The target is the beta-lactamase repressor from Staphylococcus, a DNA-binding protein that keeps resistance genes switched off; the chain used may be only one of its domains. The binder is a nanobody of 114 residues. Both chains are numbered sequentially from their first residue, so the nanobody numbers do not follow an antibody scheme.

Target sequence: MTEKAPDISNAEWEIINVLWTQSPLSANHIIEQVQQSKAWNEKTIRTLITRLYKKGLLSREKQDGVYQYTPTVEEDYMKYEKTKTLVNQLYGGDVKSLVLNFVEQKELNEQDLQELHDLLEDLDK

Starting design: QVQLQESGGGLVQAGGSLRLSCAASGSITEYNDAGWYRQAPGKQREFVAISVGDSTSYAGSVKGRFTISRDNAKNTVYLQMNSLEPEDTAVYYCNVDKNFIGYWGQGTQVTVSA

In silico complex, binder last:
């Protein structure tokens, strides 16, 4: 039986994304990494770290008196679950509707469209 | 289905104040996090403020002048904007998220005249 994906917010996602790139990290190092792209204060980031830990999405161990945080879940698994949730909530579970929306909004350049067209031709064989 | 409606925008003179509201409707009655973003003509949408639990963060350009707050009983997020400058002119959007999904409002225009 597959366990259900835990709920995380978009703000929490920004934190765990740092840790999938580099872990383990202390809270101070997580803060430094997040602040390279977000104007979030230290307390905001620490709150998000603590929430992820309490949800079981991070583990921690003390090294030299400082907690070091590691994700407990794989990035690819969580990305898949987030995408599935999006498709279910916004497109009624219809994956092709998500793809068609990006095509209709012209978010795909000509190279993207050509690559998709070539892929679909191969599958049609 | 969640719908967000911003209100409280308008025209104001520099130095003035406005309070923006963002009310949610539909089945969502609680938000984990909420925020405000803005987009001036010809520019990318930029971060203004975020509320996470008991913590708030602000873009440097608005710190000390703007305050984000929430009324969970009314399912409403506010942005109090004081000491407004012409550079604050933009469409302001609220953003809330729950269950991996961010929801955006339609935006409200704020115009600050000299």
């Amino acid at each position: 039986m597959t366990e259900k994906a835990p709920d995380i917010s978009n703000a929490e996602w920004e934190i765990i994304n740092v840790l999938w790139t580099q872990s383990p990290l202390s809270a101070n190092h997580i803060i430094e990494q997040v602040q390279q792209s977000k104007a979030w204060n230290e307390k905001t980031i620490r709150t998000l770290i603590t929430r992820l830990y309490k949800k079981g999405l991070l583990s921690r161990e003390k090294q030299d008196g400082v907690y070091q945080y590691t994700p407990t879940v794989e990035e690819d698994y969580m990305k898949y679950e987030k995408t599935k949730t999006l498709v279910n909530q916004l497109y009624g579970g219809d994956v092709k509707s998500l793809v068609l929306n990006f095509v209709e909004q012209k978010e795909l350049n000509e190279q993207d469209l050509q690559e998709l067209h070539d892929l679909l031709e191969d599958l049609d064989k | 289905q969640v719908q967000l409606q911003e209100s409280g925008g308008g025209l104001v003179q520099a130095g003035g104040s406005l309070r923006l509201s963002c009310a949610a409707s539909g089945s969502i009655t609680e938000y984990n996090d909420a925020g405000w973003y803005r987009q001036a003509p010809g520019k990318q949408r930029e971060f203004v403020a975020i509320s996470v639990g008991d913590s708030t963060s602000y873009a440097g350009s608005v710190k000390g002048r703007f305050t984000i707050s929430r009324d969970n009983a009314k399912n409403t997020v506010y942005l109090q904007m004081n000491s407004l400058e012409p550079e604050d002119t933009a469409v302001y959007y609220c953003n809330v998220d729950k269950n991996f999904i961010g929801y955006w409002g339609q935006g409200t225009q704020v115009t600050v005249s000299a």

The structures and the better-or-worse calls on this page are all computational estimates, not measurements.

In the starting model, all three loops of the nanobody met the target. In CDR1, D33 formed a salt bridge with the target's R51 and a hydrogen bond to its S9. CDR2 covered the target's 39–48 stretch: I50 lay on W40, V52 on T44, T47 and L48, and S55 and S57 made polar contacts nearby. Framework residue F47 rested on A39 and W40. In CDR3, D97 bonded to the backbone of N10, F100 sat among D7, I8, K82 and T85, and I101 lay against L86 and Q89, with Y103 also bonded to Q89.

Each candidate below was built on the current lead, and replaced it only if it was predicted to bind better.

## Candidate 1: I50W/F100M

Should the binder carry I50W/F100M, its affinity for the target was predicted to fall, so the starting design stayed the current lead. I50 in CDR2 had lain on the target's W40, and F100 in CDR3 among D7, I8, K82 and T85. The new model was too uncertain to place either replacement. Methionine gives up an aromatic ring and tryptophan adds bulk, and either change may have hurt.

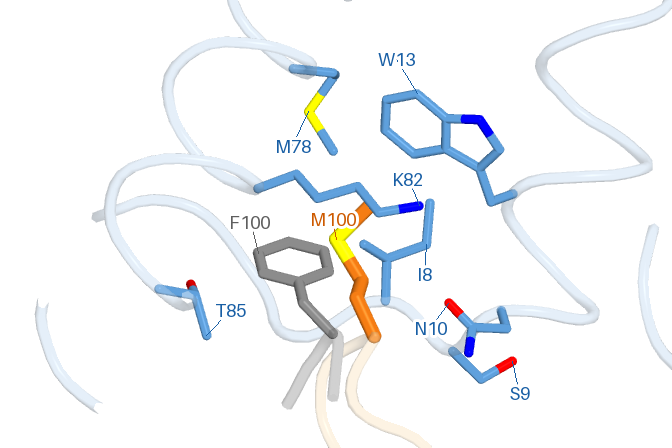
Close-up of F100M near target residues I8, W13, K82 and T85, with the old side chain gray, the new one orange and the target blue. In every panel, a dashed line is a polar contact in that particular model; the text follows the consensus of the predictions, so the two can differ.

## Candidate 2: N32D/T56K/S57N

The N32D/T56K/S57N variant's predicted binding fell far below that of the current lead, which was kept. N32 in CDR1 had no steady partner. In CDR2, T56 used its backbone to bond to the target's N41, while the S57 side chain touched W40 and bonded to N41 and T44. No reliable contacts could be read for the new residues. Disturbing the polar contacts of S57 is one possible cause, but three substitutions came together.

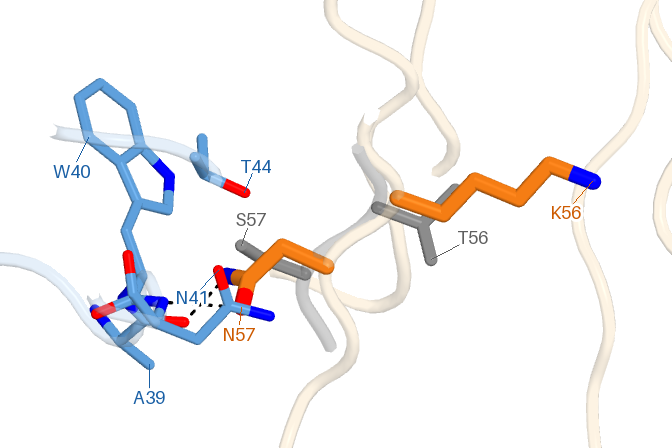
Close-up of T56K and S57N near target residues A39, W40, N41 and T44.

## Candidate 3: S55W/F100V

Bottom line on S55W/F100V: poorer predicted binding, and no change of lead. S55 in CDR2 had sat against the target's K43 and T44, with a hydrogen bond to T44. F100 had filled its place beside D7, I8, K82 and T85. Where the new side chains would settle was unclear. Valine is smaller than phenylalanine and tryptophan cannot stand in for a small hydroxyl, so either could plausibly cost contact; the pair does not say which did.

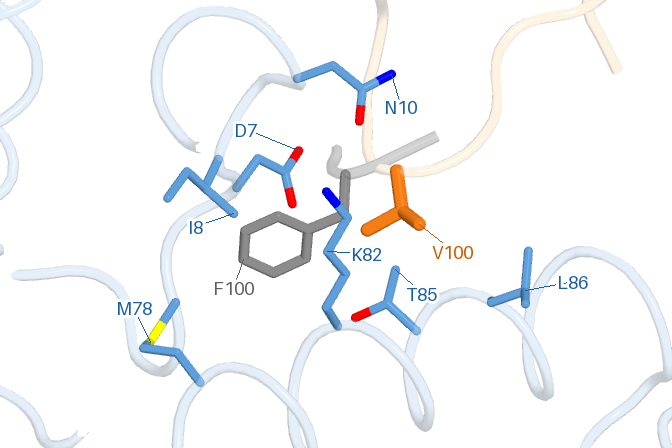
Close-up of F100V near target residues D7, I8, K82, T85 and L86.

## Candidate 4: S57R

Re: S57R on this binder, the prediction was much looser binding, and the current lead stood. This was a single substitution, so the loss belongs to position 57. The CDR2 serine had touched the target's W40 and bonded to N41, including its backbone, and to T44. The arginine could not be placed with any confidence. It is far larger than serine and charged, which probably suits this close polar spot badly.

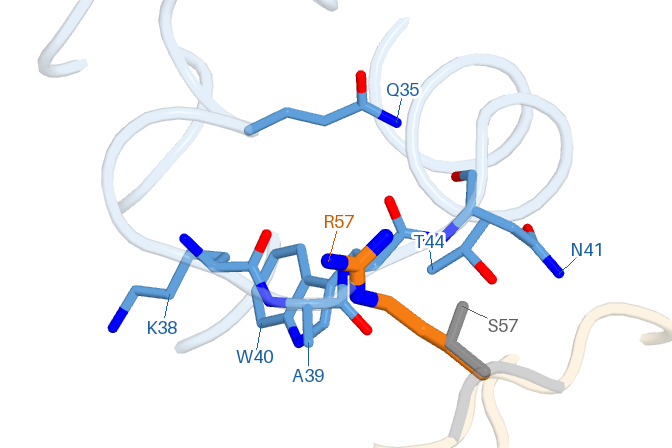
Close-up of S57R, laid onto the earlier design's pose, near target residues W40, N41 and T44.

## Candidate 5: I50A/Y58N

With I50A/Y58N, the binder was predicted to hold the target far less tightly, and the lead did not change. I50 had lain on the target's W40, while Y58, also in CDR2, only grazed A39. The model gave no dependable position for either new residue. Alanine offers much less hydrophobic surface to W40 than isoleucine does, which may explain part of the drop, though Y58N cannot be ruled out.

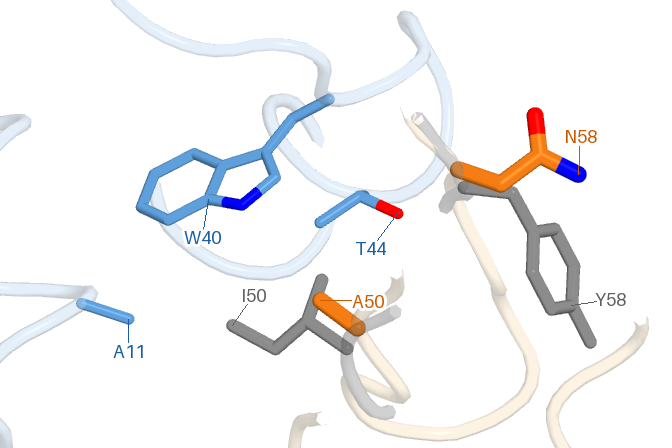
Close-up of I50A and Y58N near target residues A11, W40 and T44.

## Candidate 6: S57I

Predicted binding change for S57I: a large decrease, with the current lead retained. Again position 57 was altered alone. The serine's contacts were those described for S57R: touching the target's W40 and hydrogen-bonding to N41 and T44. The contacts of the isoleucine were left unresolved. Its side chain is greasy and cannot form hydrogen bonds, so the likely cost was the polar link to N41 and T44.

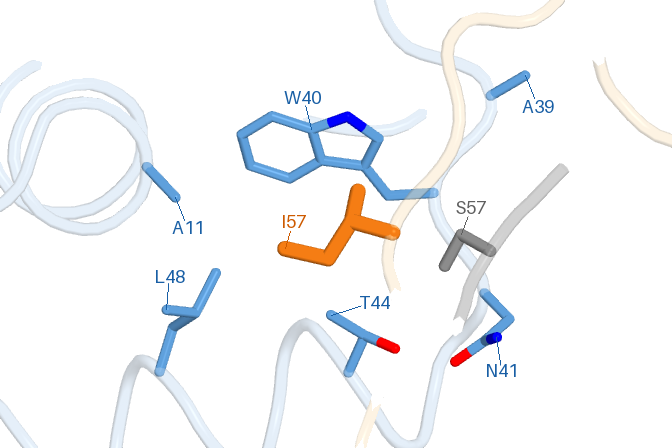
Close-up of S57I near target residues W40, N41, T44 and L48.

## Candidate 7: V52Y/N99G

Should the binder carry V52Y/N99G, its affinity was predicted to fall sharply, so it was set aside. V52 in CDR2 had been in hydrophobic contact with the target's T44, T47 and L48. N99 in CDR3 made only light contact with D7, T85 and Q89. The prediction did not settle on a trustworthy arrangement. Tyrosine is much bulkier than valine and may not fit there, but the test did not separate the two substitutions.

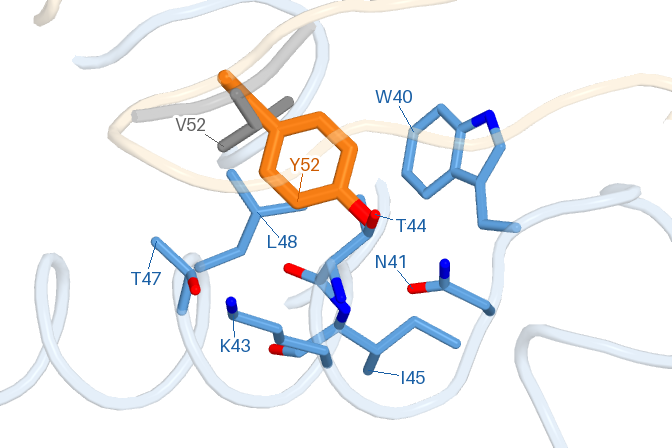
Close-up of V52Y, laid onto the earlier design's pose, near target residues T44, T47 and L48.

## Candidate 8: V52P/S55H/S57T

The V52P/S55H/S57T variant's predicted binding was far weaker than the current lead's, and the lead stayed. All three positions are in CDR2. V52 had covered the target's T44, T47 and L48, S55 had met K43 and T44, and S57 had bonded to N41 and T44. The new contacts could not be trusted. Proline restricts the backbone and may have disturbed the loop, but no single substitution can be blamed.

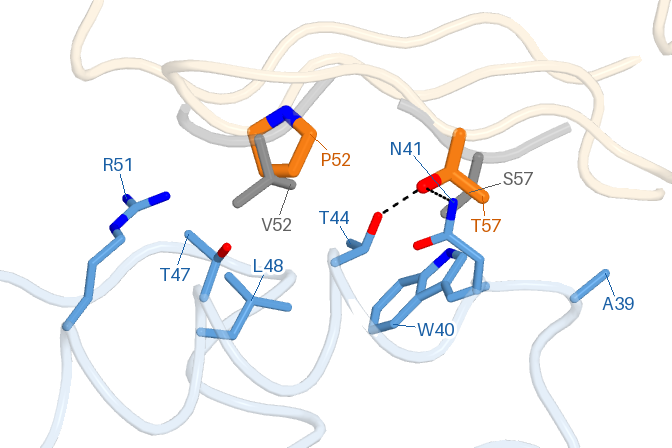
Close-up of V52P and S57T near target residues W40, N41, T44, T47 and L48.

## Candidate 9: D33E

Bottom line on D33E: improved predicted binding, and this variant became the current lead. The CDR1 aspartate had bonded to the target's S9 and formed a salt bridge with R51. Glutamate kept both and also reached A11, while the backbone of the binder's E30 gained a hydrogen bond to R51. The longer acid probably helped through this added contact, despite bringing its negative charge close to the target's E12.

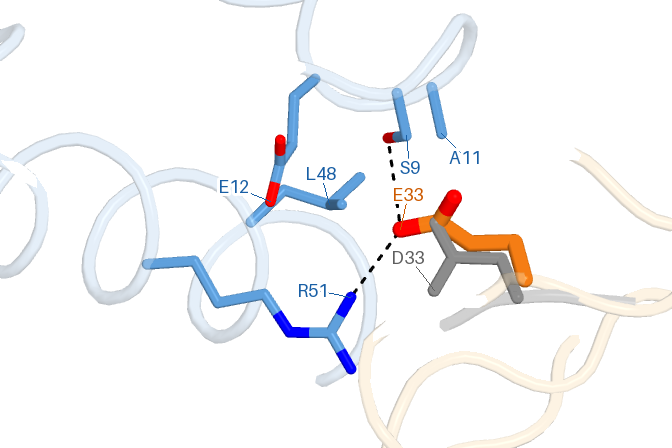
Close-up of D33E near target residues S9, A11, E12 and R51.

## Candidate 10: T56H

Re: T56H on this binder, predicted binding was about the same as the current lead's, so the D33E design was carried forward without it. T56 had met the target's N41 through its backbone, and H56 did likewise. The neighboring S55 gained a hydrogen bond to the backbone of T44, with no clear benefit. The likely reason for the tolerance is that the contact at 56 does not depend on the side chain.

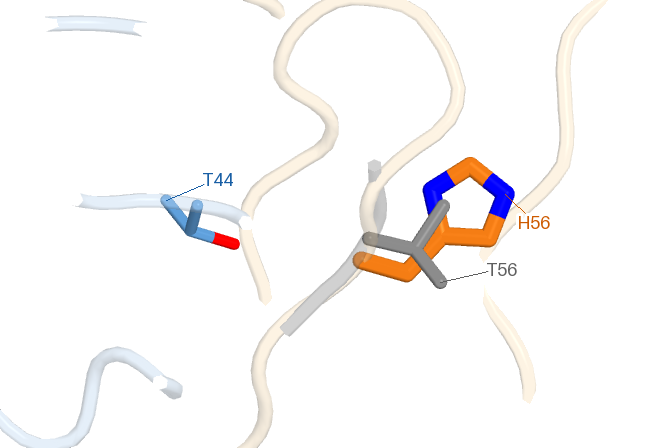
Close-up of T56H near target residue T44.

## Candidate 11: I50W/Y103L

With I50W/Y103L, the binder was predicted to bind much less tightly, and the D33E lead was kept. I50 had rested on the target's W40; Y103, in CDR3, had by then only slight contact with Q89. The model left both new side chains without a firm location. Tryptophan may be too large for the space beside W40, but Y103L also removed a polar group, so the cause stays open.

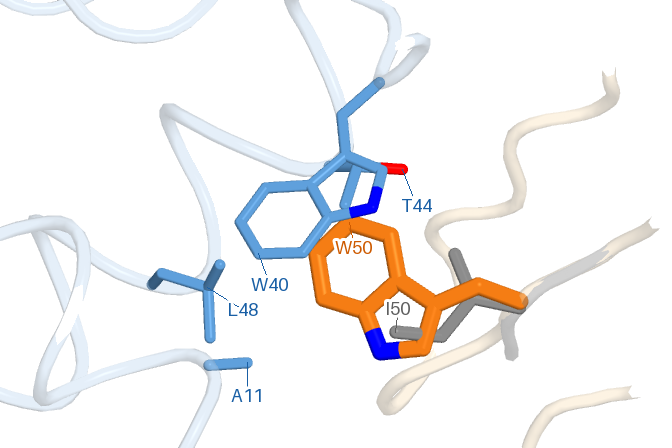
Close-up of I50W, laid onto the earlier design's pose, near target residues A11, W40, T44 and L48.

## Candidate 12: I28L/E33D/I101F

Predicted binding change for I28L/E33D/I101F: an increase, making this the current lead. In CDR1, position 28 touched nothing steadily before or after. D33 returned, keeping the bond to the target's S9 and the salt bridge with R51 but giving up A11 and the proximity to E12. In CDR3, F101 stayed on L86 and Q89, and D97 now touched S9. The larger aromatic ring at 101 may have helped, as may easing the charge clash with E12; the gain cannot be divided.

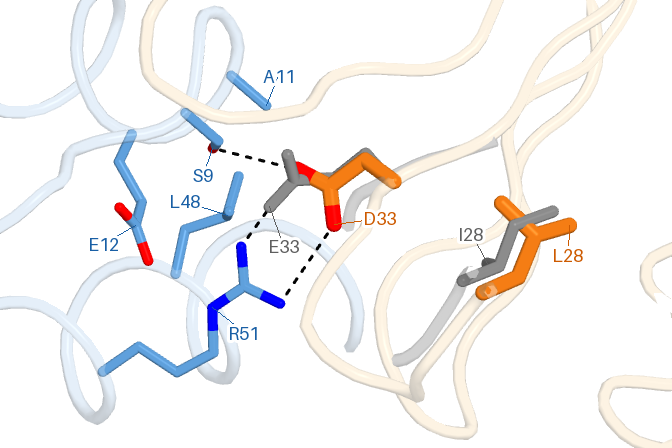
Close-up of I28L and E33D near target residues S9, A11, E12 and R51.

## Candidate 13: D54E

Should the binder carry D54E, its affinity was predicted to hold roughly steady, so the lead did not change. D54 in CDR2 lay at the edge of the interface, in slight contact with the target's K43, and E54 did the same. Both residues carry a negative charge, which probably explains why so little changed.

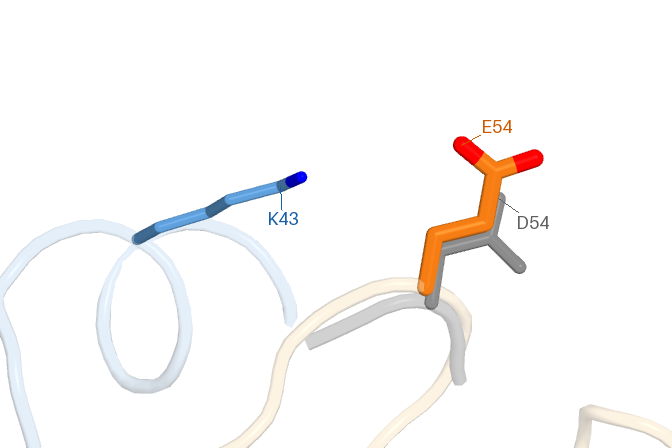
Close-up of D54E near target residue K43.

## Candidate 14: S57G

The S57G variant's predicted binding fell far short of the current lead's, and it was not adopted. S57 still touched the target's W40 and bonded to N41 and T44. The glycine model gave no clear picture of the interface. Glycine has no side chain to make those hydrogen bonds, which is the probable reason for the loss.

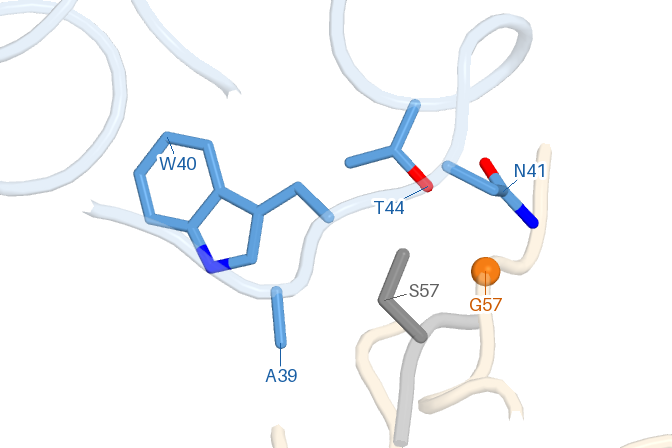
Close-up of S57G near target residues A39, W40, N41 and T44.

## Candidate 15: A59S

Bottom line on A59S: predicted binding essentially unaffected, with the same lead carried on. A59, at the end of CDR2, only skimmed the target's A39, and so did S59. Swapping one small residue for another at so light a contact would be expected to matter little.

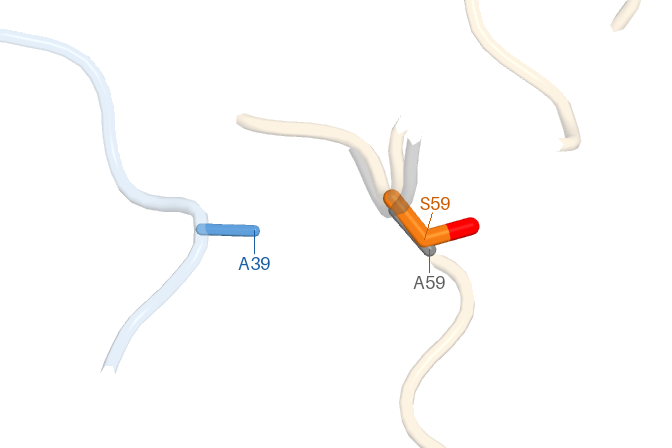
Close-up of A59S near target residue A39.

## Candidate 16: S55T

Re: S55T on this binder, the prediction was binding about equal to the current lead's, which remained in place. T55 kept the contacts of S55 with the target's K43 and T44, including the hydrogen bond to T44. In CDR3, the backbones of N99 and F100 lost hydrogen bonds to D7, while F100 came to rest on D7. Threonine keeps the hydroxyl and stays small, which probably explains the tolerance.

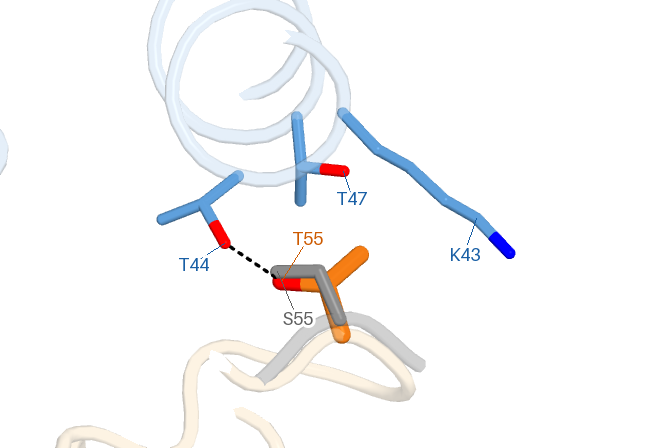
Close-up of S55T near target residues K43, T44 and T47.

## Candidate 17: Y31F/N99G

With Y31F/N99G, the binder was predicted to hold the target more tightly, and it became the current lead. Y31 in CDR1 had brushed the target's R51; F31 had no steady contact. In CDR3, the backbone bond from N99 to D7 gave way to light contact with D7, I8 and S9. F100 now lay on D7 and W13, and D97 bonded to the backbone of A11 instead of N10. D33 lost its bond to S9. The extra aromatic contact with W13 may have outweighed the lost bonds, but the two substitutions were not separated.

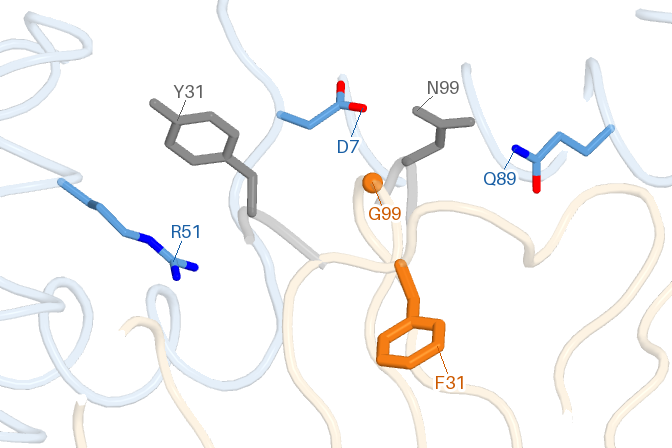
Close-up of Y31F and N99G near target residues D7, R51 and Q89.

## Candidate 18: I50E/G53N/D54E

Predicted binding change for I50E/G53N/D54E: a large decrease, so the current lead held. I50 had sat on the target's W40, while G53 and D54 made only faint contact with R51 and K43. The new CDR2 arrangement could not be pinned down. A charged glutamate is a poor replacement for a hydrophobic residue against W40, which makes I50E a plausible culprit, though G53N was never tested alone.

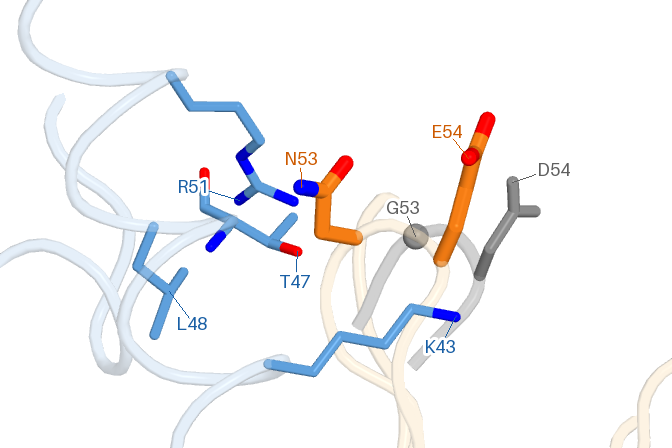
Close-up of G53N and D54E, laid onto the earlier design's pose, near target residues K43, T47, L48 and R51.

## Where the design ended

The best design overall was the Y31F/N99G candidate, which also carried I28L and I101F from earlier. It was predicted to bind far better than the starting design.

Final design: QVQLQESGGGLVQAGGSLRLSCAASGSLTEFNDAGWYRQAPGKQREFVAISVGDSTSYAGSVKGRFTISRDNAKNTVYLQMNSLEPEDTAVYYCNVDKGFFGYWGQGTQVTVSA

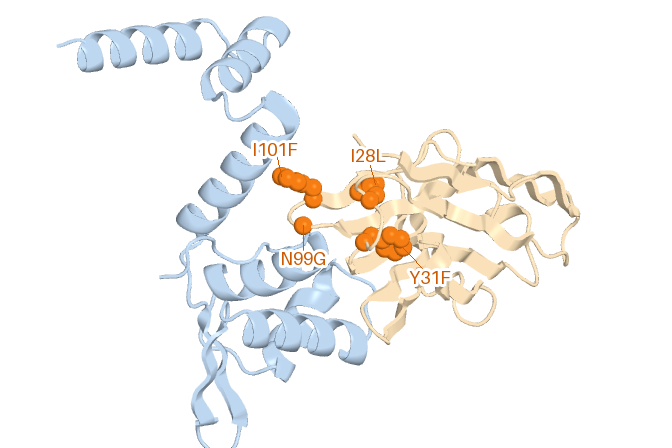
The whole final complex, with the target pale blue, the binder pale orange and the side chains that differ from the start shown as orange spheres.

## What this target wants from a binder

The predictions favor serine, with its small hydroxyl, at position 57, facing the target's W40, N41 and T44. Arginine, isoleucine and glycine were each predicted to cost a great deal there on their own. Asparagine and threonine appeared only in losing combinations, so they remain less certain.

Position 50 seems to want a mid-sized hydrophobic side chain against W40. Tryptophan, alanine and glutamate all came with predicted losses, though never alone. V52 likewise suits the patch formed by T44, T47 and L48; tyrosine and proline there were tried only alongside other substitutions. At 55, serine and threonine were predicted to be about equally good, while tryptophan and histidine appeared only in losing groups.

In CDR1, an acid at 33 pairs with the target's R51. Both aspartate and glutamate worked in the predictions, and which is better remains unsettled because the return to aspartate came with other substitutions.

In CDR3, the predictions favor aromatic residues at 100 and 101. F100 reaches D7, I8, W13, M78, E81, K82 and T85 in the final model, and F101 covers K82, T85, L86 and Q89. Methionine and valine at 100 came with predicted losses, in pairs. Glycine at 99 appeared in both a losing and a winning pair, so its value depends on context or on its partners.

Positions 54, 56 and 59 tolerated D54E, T56H and A59S in the predictions, which makes them reasonable places for changes made for other reasons. The main things to avoid are losing the hydroxyl at 57 and, less certainly, putting charge or a large change in size against W40 or swapping out several CDR2 contacts at once.